Side-chain chemistry of a minibinder against an archaeal putative gamma-glutamylcyclotransferase

How can a small helical protein grip a surface that is crowded with charge? The site on this putative gamma-glutamylcyclotransferase from Archaea mixes arginines and acidic residues with tyrosines and a few aliphatic side chains. A binder must pair with polar groups that water already satisfies while also fitting against the nonpolar surface among them. The structures and binding effects described here are plausible, but all are computed and none is measured.

Target sequence: MLVFVYGTLTEPERVATVLGDEDDAHYEFAGRATLEGLHRIDGRYPTLVPGGSVDGRLLAVGDAGLERLDRYEGVERGLYVRVAVPVTGAAGTASEQCWVYVGDPDRLGVDATWPGEGALRERVRTLVSRSDAVVRNHE

Starting design, an 88-residue minibinder: NSLSPAQKKFIRYLKKRFAYSGGGPLYDMLDGLIRIWKSGKGASFEEIQRLVAAIAEDESLSDEEKIARLRKLVAELEKEAAAASSSQ

The two are predicted to dock like this:
């Protein structure tokens, strides 16, 4: 599974600390990428908001690794949500999507609004679909 | 330099202890511990365990408060390790 990362998880040392001593938590950086349709802003931690683009990296993980990243990003407590975004040019050419973490603006102290109604995850999913947001692998 | 089995066990303990309350700040602290131990300088592993335990076991603190204090503690210990590297 691919995850597009754009904050602290772009750092190999941090990923090694988060994943590196877990049995079964195999991981590999799969190259640089650009997420089009969302851009990075910094609050308490980095997050994404509608419009523009952001450079980052693709991180390949298995199910155990993804579960660990969810804990790191505080998905259970609603700090970040995980949403699917289409990928082009990705390693493992059969993959049509990757995961992206989007942080709750209120919890991160950023002045941003996701359009639509309902929970953050649904607003993000809707915008990604409507805006044709995509992750492009550089190499 | 790899970490000793005892150091790895301590990292796993802290990850489990703060699994649902920590994120970036917890991992800032853990990365700091790893850097201290890989440097081979500064406070001993036993002293670090004692200092960390005093904060982690303080029932008057929330987990968020514990993580904030632990991050500050490890940052100070890392400064001391760096100072030891600069001296003869």
């Amino acid at each position: 599974m691919l995850v597009f990362v754009y904050g602290t998880l772009t750092e190999p040392e941090r990923v090694a600390t988060v994943l590196g001593d877990e049995d079964d938590a195999h991981y590999e950086f799969a190259g640089r990428a650009t997420l089009e349709g969302l851009h990075r802003i910094d609050g308490r931690y980095p997050t994404l908001v509608p419009g523009g683009s952001v450079d980052g990296r693709l991180l390949a993980v298995g199910d155990a690794g993804l579960e660990r990243l969810d804990r790191y990003e505080g998905v259970e407590r609603g700090l970040y949500v995980r949403v699917a975004v289409p990928v082009t040019g990705a390693a493992g050419t059969a993959s049509e999507q990757c995961w992206v973490y989007v942080g709750d603006p209120d919890r991160l102290g950023v002045d941003a609004t996701w359009p639509g109604e309902g929970a953050l995850r649904e607003r993000v999913r809707t915008l990604v679909s409507r805006s044709d947001a995509v992750v492009r692998n550089h190499e | 330099n790899s970490l000793s089995p005892a150091q790895k066990k301590f990292i796993r303990y802290l990850k489990k202890r703060f699994a649902y309350s920590g994120g970036g700040p917890l991992y800032d602290m853990l990365d700091g511990l790893i850097r201290i131990w890989k440097s081979g300088k500064g406070a001993s592993f036993e002293e670090i365990q004692r200092l960390v335990a005093a904060i982690a076991e303080d029932e008057s603190l929330s987990d968020e408060e514990k993580i904030a204090r632990l991050r500050k503690l490890v940052a100070e210990l890392e400064k001391e390790a760096a100072a030891a590297s600069s001296s003869q």

Every mutation is in the binder. Each mutant is built from and compared with the working design, the best one up to that point.

What follows from changing glycine 22, in a binder loop, to tyrosine?

Result: The mutant ranks about the same and is not kept. Gly22 only grazes the target's Arg71, Tyr72 and Arg77, whereas the new ring rests against its Arg44, Tyr45 and Leu79. Binder residues 8, 11 and 12 also gain contacts with target Asp21 or Asp23. The contacts do not explain why these additions bring no benefit.

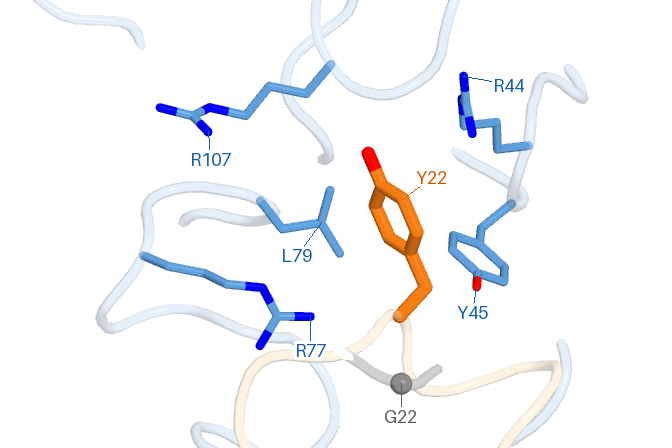
Glycine 22 to tyrosine near Arg44, Tyr45 and Leu79, with the old binder laid onto the new pose; in close-ups the old side chain is gray, the new one orange and target residues blue. The close-ups each come from a single predicted structure, whose polar contacts are dashed; a bond that most other predictions lack is treated as absent in the text.

What happens when tyrosine 20 to isoleucine, in the loop, is combined with tyrosine 27 to lysine, in helix 2?

Result: The modelled interface deteriorates sharply, and the binder cannot be placed reliably. Tyr20 had lain against target Arg71 and Glu76, and Tyr27 against target Arg14, Thr17, Val18 and Tyr72. Both rings are lost and a positive charge may land near Arg14, but neither mutation can be blamed individually.

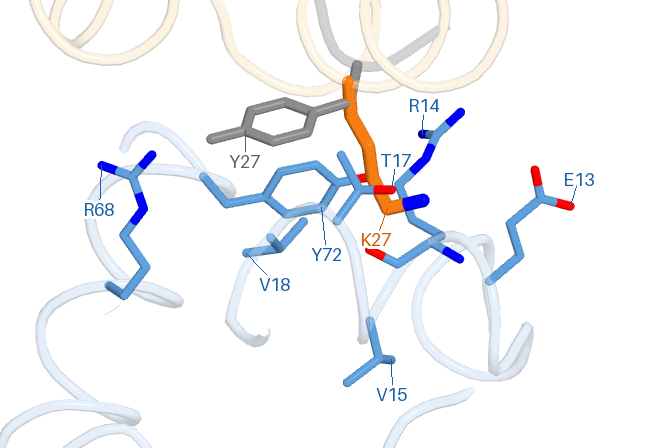
Tyrosine 27 to lysine, laid onto the earlier design's pose, near target Arg14, Thr17, Val18 and Tyr72.

How does lysine 15 to arginine, in helix 1, fare?

Result: It is computed to be strongly unfavorable. Lys15 donates a hydrogen bond to the backbone of target Thr17 and forms a salt bridge with target Asp21, close to the like charge of Arg68. The mutant has no dependable binding geometry. Arginine preserves the charge, so the size and shape of lysine's compact ammonium tip probably matter.

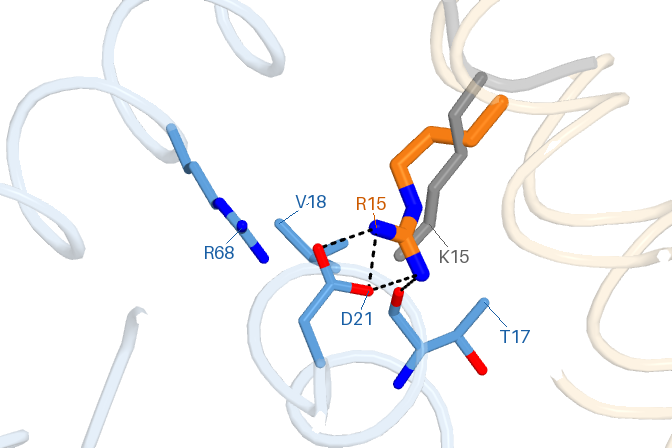
Lysine 15 to arginine, with target Thr17, Val18, Asp21 and Arg68.

What is the effect of tyrosine 20 to histidine in the loop?

Result: The predicted effect is positive, and His20 enters the working design. Where tyrosine leaned on target Arg71 and Glu76, histidine hydrogen-bonds to Glu76. The backbone of binder Gly22 also gains a hydrogen bond to target Arg77. A smaller ring able to donate to a carboxylate seems to suit this charged edge.

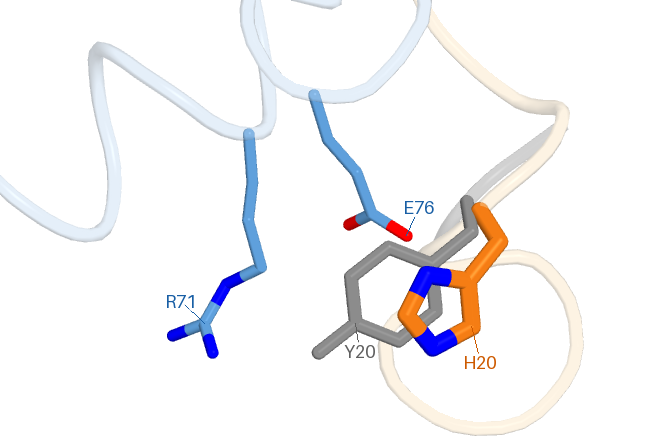
Tyrosine 20 to histidine, with target Arg71 and Glu76.

How does the design respond to tyrosine 27 to glutamine in helix 2?

Result: It ranks far worse, with no trustworthy placement on the target. This time the ring that spans target Arg14, Thr17, Val18 and Tyr72 is removed alone. A flexible amide probably cannot replace its broad, flat surface.

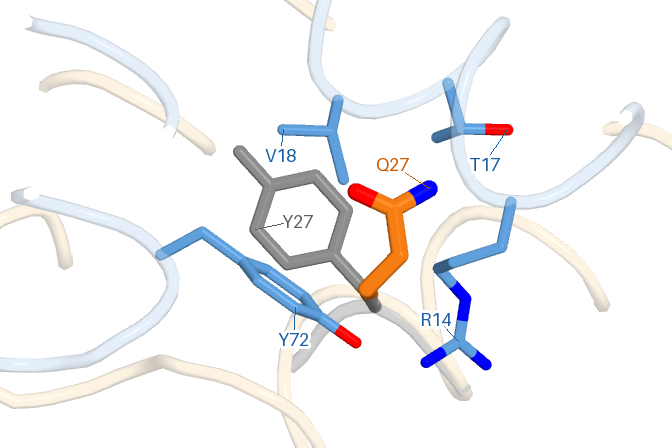
Tyrosine 27 to glutamine, laid onto the earlier design's pose, with target Arg14, Thr17, Val18 and Tyr72.

What about proline 25 to tryptophan, near the start of helix 2?

Result: This mutation is expected to reduce affinity. Pro25 sits against target Tyr45, and tryptophan keeps that contact while adding a backbone hydrogen bond to it. The contacts therefore do not account for the loss. One possibility is that proline's rigidity helps shape the first turn of the helix.

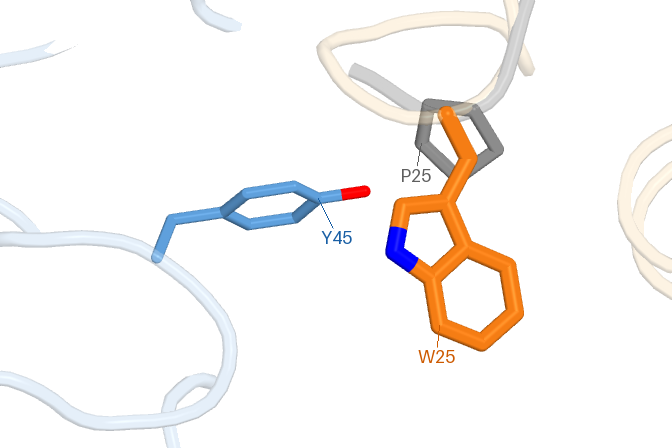
Proline 25 to tryptophan, with target Tyr45.

What comes of glycine 24 to valine, also early in helix 2?

Result: The modelled interface improves, and Val24 is carried forward. Glycine had only skimmed target Arg14, Tyr45 and Tyr72, but valine settles against Tyr45. Its small branched side chain likely fills spare room beside the aromatic ring without bringing in a polar group that needs a partner.

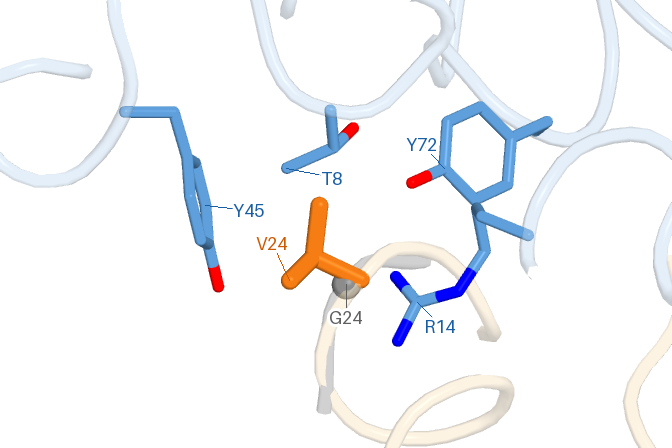
Glycine 24 to valine, with target Thr8, Arg14, Tyr45 and Tyr72.

Farther along helix 2, what does lysine 38 to arginine do?

Result: The predicted effect is neutral, so Lys38 stays. Lysine has no persistent partner on the target, and arginine merely brushes target Glu13. Binder Lys15 regains its salt bridge with target Asp21, without changing the ranking. Position 38 appears too peripheral for this swap to matter.

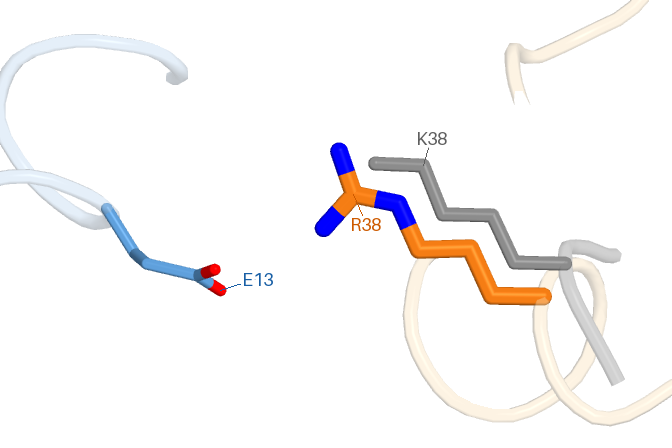
Lysine 38 to arginine, with target Glu13.

How does leucine 30 to glutamine, in the middle of helix 2, compare?

Result: The mutant ranks far worse, and its position on the target becomes uncertain. Leu30 had nestled against target Thr17. A polar amide is probably a poor substitute for that hydrophobic contact, and it might also disturb the binder's own packing.

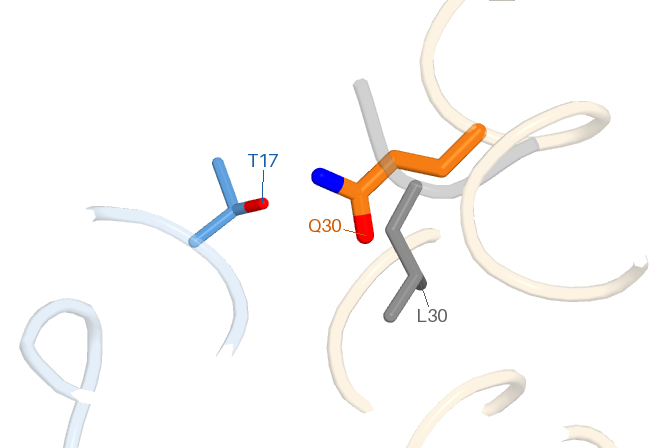
Leucine 30 to glutamine, with target Thr17.

In helix 1, what follows from lysine 15 to methionine?

Result: A large reduction in affinity is expected, and no reliable complex emerges. Methionine is long and unbranched like lysine, but it is uncharged and cannot donate the hydrogen bond to the backbone of target Thr17. Together with the arginine mutant, this suggests that neither shape nor charge is sufficient by itself.

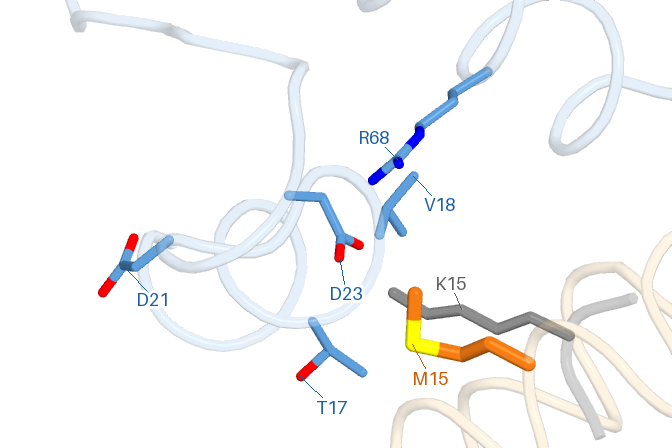
Lysine 15 to methionine, with target Thr17, Val18, Asp21, Asp23 and Arg68.

What if lysine 15 to alanine accompanies aspartate 31 to glutamate, in helix 2?

Result: The pair is computed to be highly unfavorable. Ala15 loses the bond to the backbone of target Thr17 and makes no lasting contact. Glu31 retains aspartate's salt bridge with target Arg14 and lies against Arg14 and Thr17, but gives up the hydrogen bond to Thr17. The other position 15 mutants make the missing lysine a suspect, although glutamate may contribute.

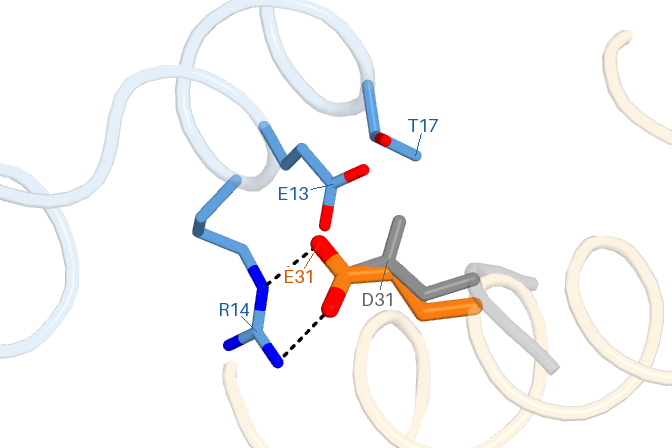
Aspartate 31 to glutamate, with target Glu13, Arg14 and Thr17.

How do leucine 30 to arginine and aspartate 31 to asparagine, neighbors in helix 2, fare together?

Result: The predicted effect is strongly negative, leaving the binding arrangement unresolved. Leu30 had touched target Thr17, while Asp31 hydrogen-bonded to it and paired with target Arg14. Trouble from a charged residue at 30 would fit the glutamine result, but this mutant cannot separate the two mutations.

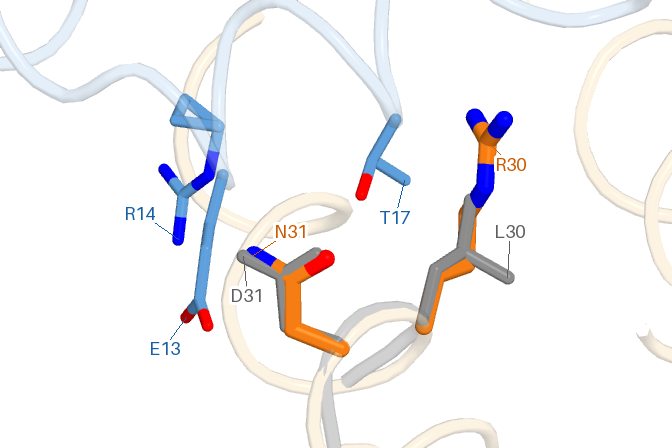
Leucine 30 to arginine and aspartate 31 to asparagine, laid onto the earlier design's pose, with target Glu13, Arg14 and Thr17.

What is the outcome of isoleucine 34 to histidine, a turn farther along helix 2?

Result: The modelled interface deteriorates. In the working design Ile34 makes only glancing contact with target Thr17, and histidine presses against it more fully. That does not explain the decline, though a polar ring may suit this spot less well than an aliphatic side chain.

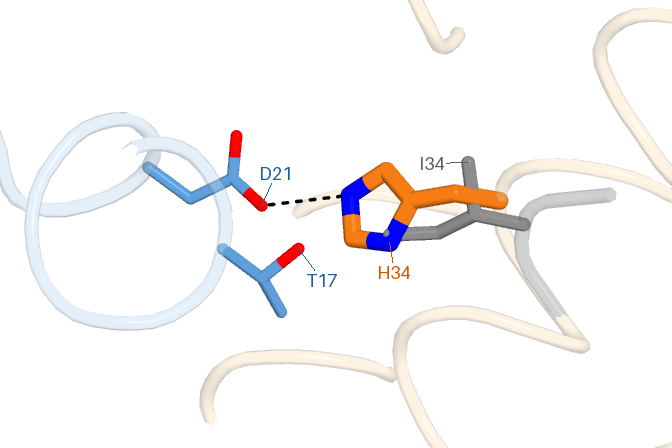
Isoleucine 34 to histidine, with target Thr17 and Asp21.

What happens with histidine 20 to tyrosine plus aspartate 31 to tryptophan?

Result: This mutant ranks far worse and yields no credible docking. It replaces both the loop histidine that bonds to target Glu76 and the aspartate that engages target Arg14 and Thr17. Tyr20 was compatible with binding in the starting model, so crowding by tryptophan is a plausible cause, but it is not tested alone.

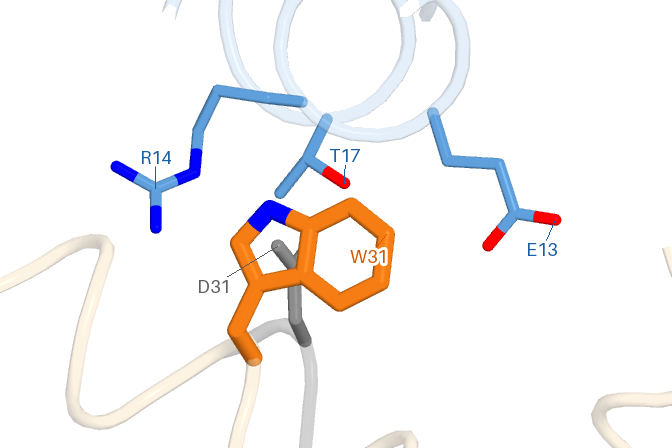
Aspartate 31 to tryptophan, with target Glu13, Arg14 and Thr17.

How does the design respond to glycine 23 to glutamate, at the start of helix 2, with aspartate 31 to asparagine?

Result: Affinity is expected to fall steeply, and the model settles on no convincing arrangement. Gly23 had lightly touched target Tyr72, and Asp31 had bonded to target Arg14 and Thr17. There may be no room for glutamate beside Tyr72, though the loss of charge at 31 could also be involved.

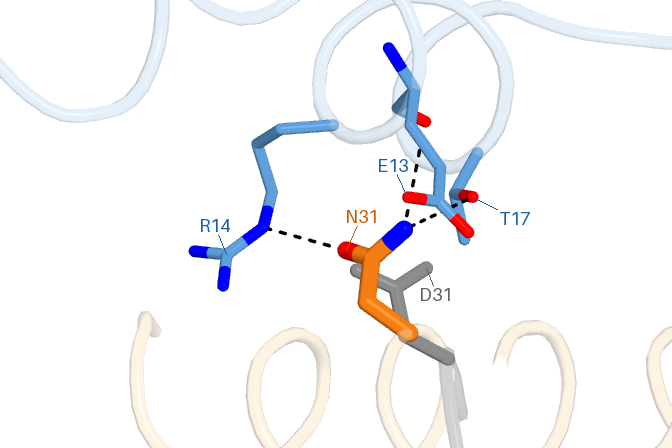
Aspartate 31 to asparagine, with target Glu13, Arg14 and Thr17.

What does serine 21 to proline do in the loop?

Result: It is computed to be unfavorable. Either residue makes only marginal contact with target Arg77, and binder Lys15 even recovers its salt bridge with target Asp21. The contacts offer no explanation; proline may restrict the loop's backbone awkwardly.

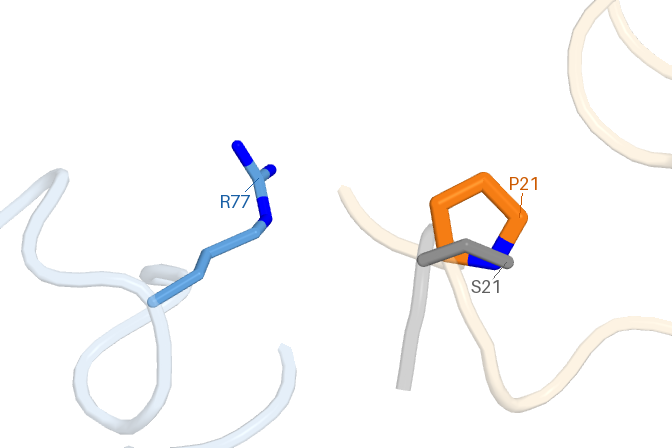
Serine 21 to proline, with target Arg77.

How does the design respond to glycine 22 to aspartate, in the loop, with aspartate 31 to asparagine?

Result: The pair is expected to enhance affinity, and both mutations join the working design. Gly22 offered only a backbone hydrogen bond to target Arg77. Asp22 forms a salt bridge with that arginine and both touches and hydrogen-bonds to target Tyr45. Asn31 trades the salt bridge with target Arg14 for a hydrogen bond, keeps the bond to Thr17, and rests against target Glu13 while bonding to its backbone. Elsewhere, the backbone of binder His20 bonds to Arg77, and binder Arg35 and Glu64 form salt bridges with target Glu13 and Arg44, respectively.

Acid thus moves toward Arg77 and away from Glu13, which plausibly improves the match of charges. Neither mutation earns the credit alone. Since Asn31 is tolerated here, the earlier losses that included it more likely reflect Arg30 and Glu23.

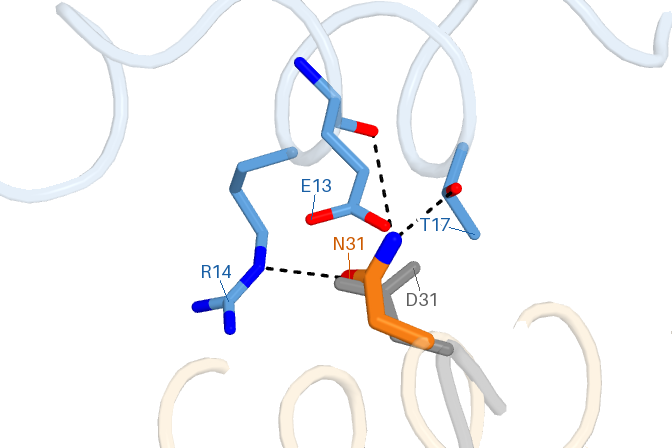
Aspartate 31 to asparagine, with target Glu13, Arg14 and Thr17.

What is the effect of tyrosine 27 to phenylalanine in helix 2?

Result: The modelled interface is essentially unchanged in quality, and Tyr27 stays. Phenylalanine covers the same target residues, Arg14, Thr17, Val18 and Tyr72, although binder Glu64 loses its salt bridge with target Arg44. Set beside the glutamine mutant, this suggests that the ring matters and its hydroxyl is dispensable.

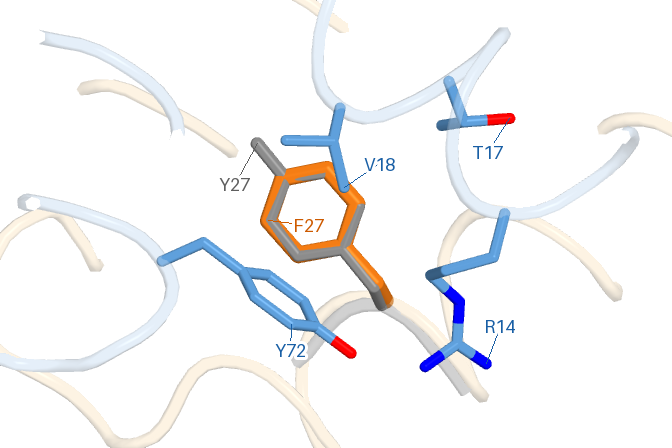
Tyrosine 27 to phenylalanine, with target Arg14, Thr17, Val18 and Tyr72.

The best design overall carries tyrosine 20 to histidine, glycine 22 to aspartate, glycine 24 to valine and aspartate 31 to asparagine. It ranks far better than the start, and its interface is predicted with confidence.

Final design: NSLSPAQKKFIRYLKKRFAHSDGVPLYDMLNGLIRIWKSGKGASFEEIQRLVAAIAEDESLSDEEKIARLRKLVAELEKEAAAASSSQ

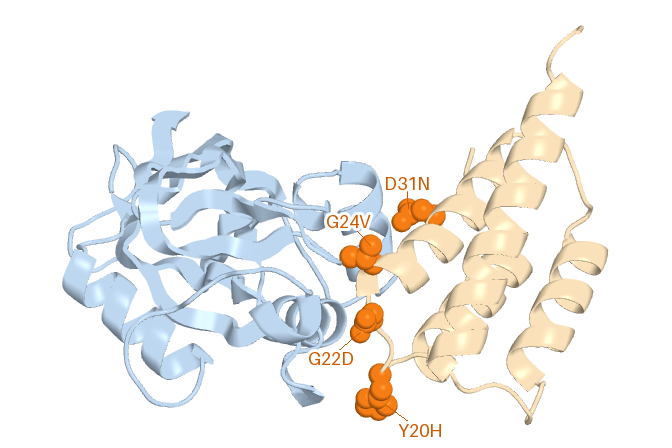
The whole final complex, with the target pale blue, the binder pale orange and side chains that differ from the start as orange spheres.

What, then, does this target want from a binder? Around target Arg14, Thr17 and Val18, the predictions favor an aromatic ring at binder position 27, leucine at 30 and isoleucine at 34. They specifically favor lysine at 15, which reaches the target's Thr17 backbone and Asp21. Against target Tyr45 they favor the compact, nonpolar Val24 and Pro25. Binder Gly23, whose backbone bonds to that of target Tyr72 in the final model, is probably best left small.

Around these contacts, the predictions favor matched polar groups: His20 near target Glu76 and Arg77, and Asp22 facing Arg77 in combination with Asn31 beside Glu13, Arg14 and Thr17. Binder Asp28, Arg35 and Glu64 supply opposite charges for target Arg14, Glu13 and Arg44, though their value is untested. The changes to avoid are replacing Lys15, removing the ring at 27, putting polar side chains at 30 or 34, proline at 21, and tryptophan at 25 or probably 31. Added contacts alone are no guarantee of better predicted binding.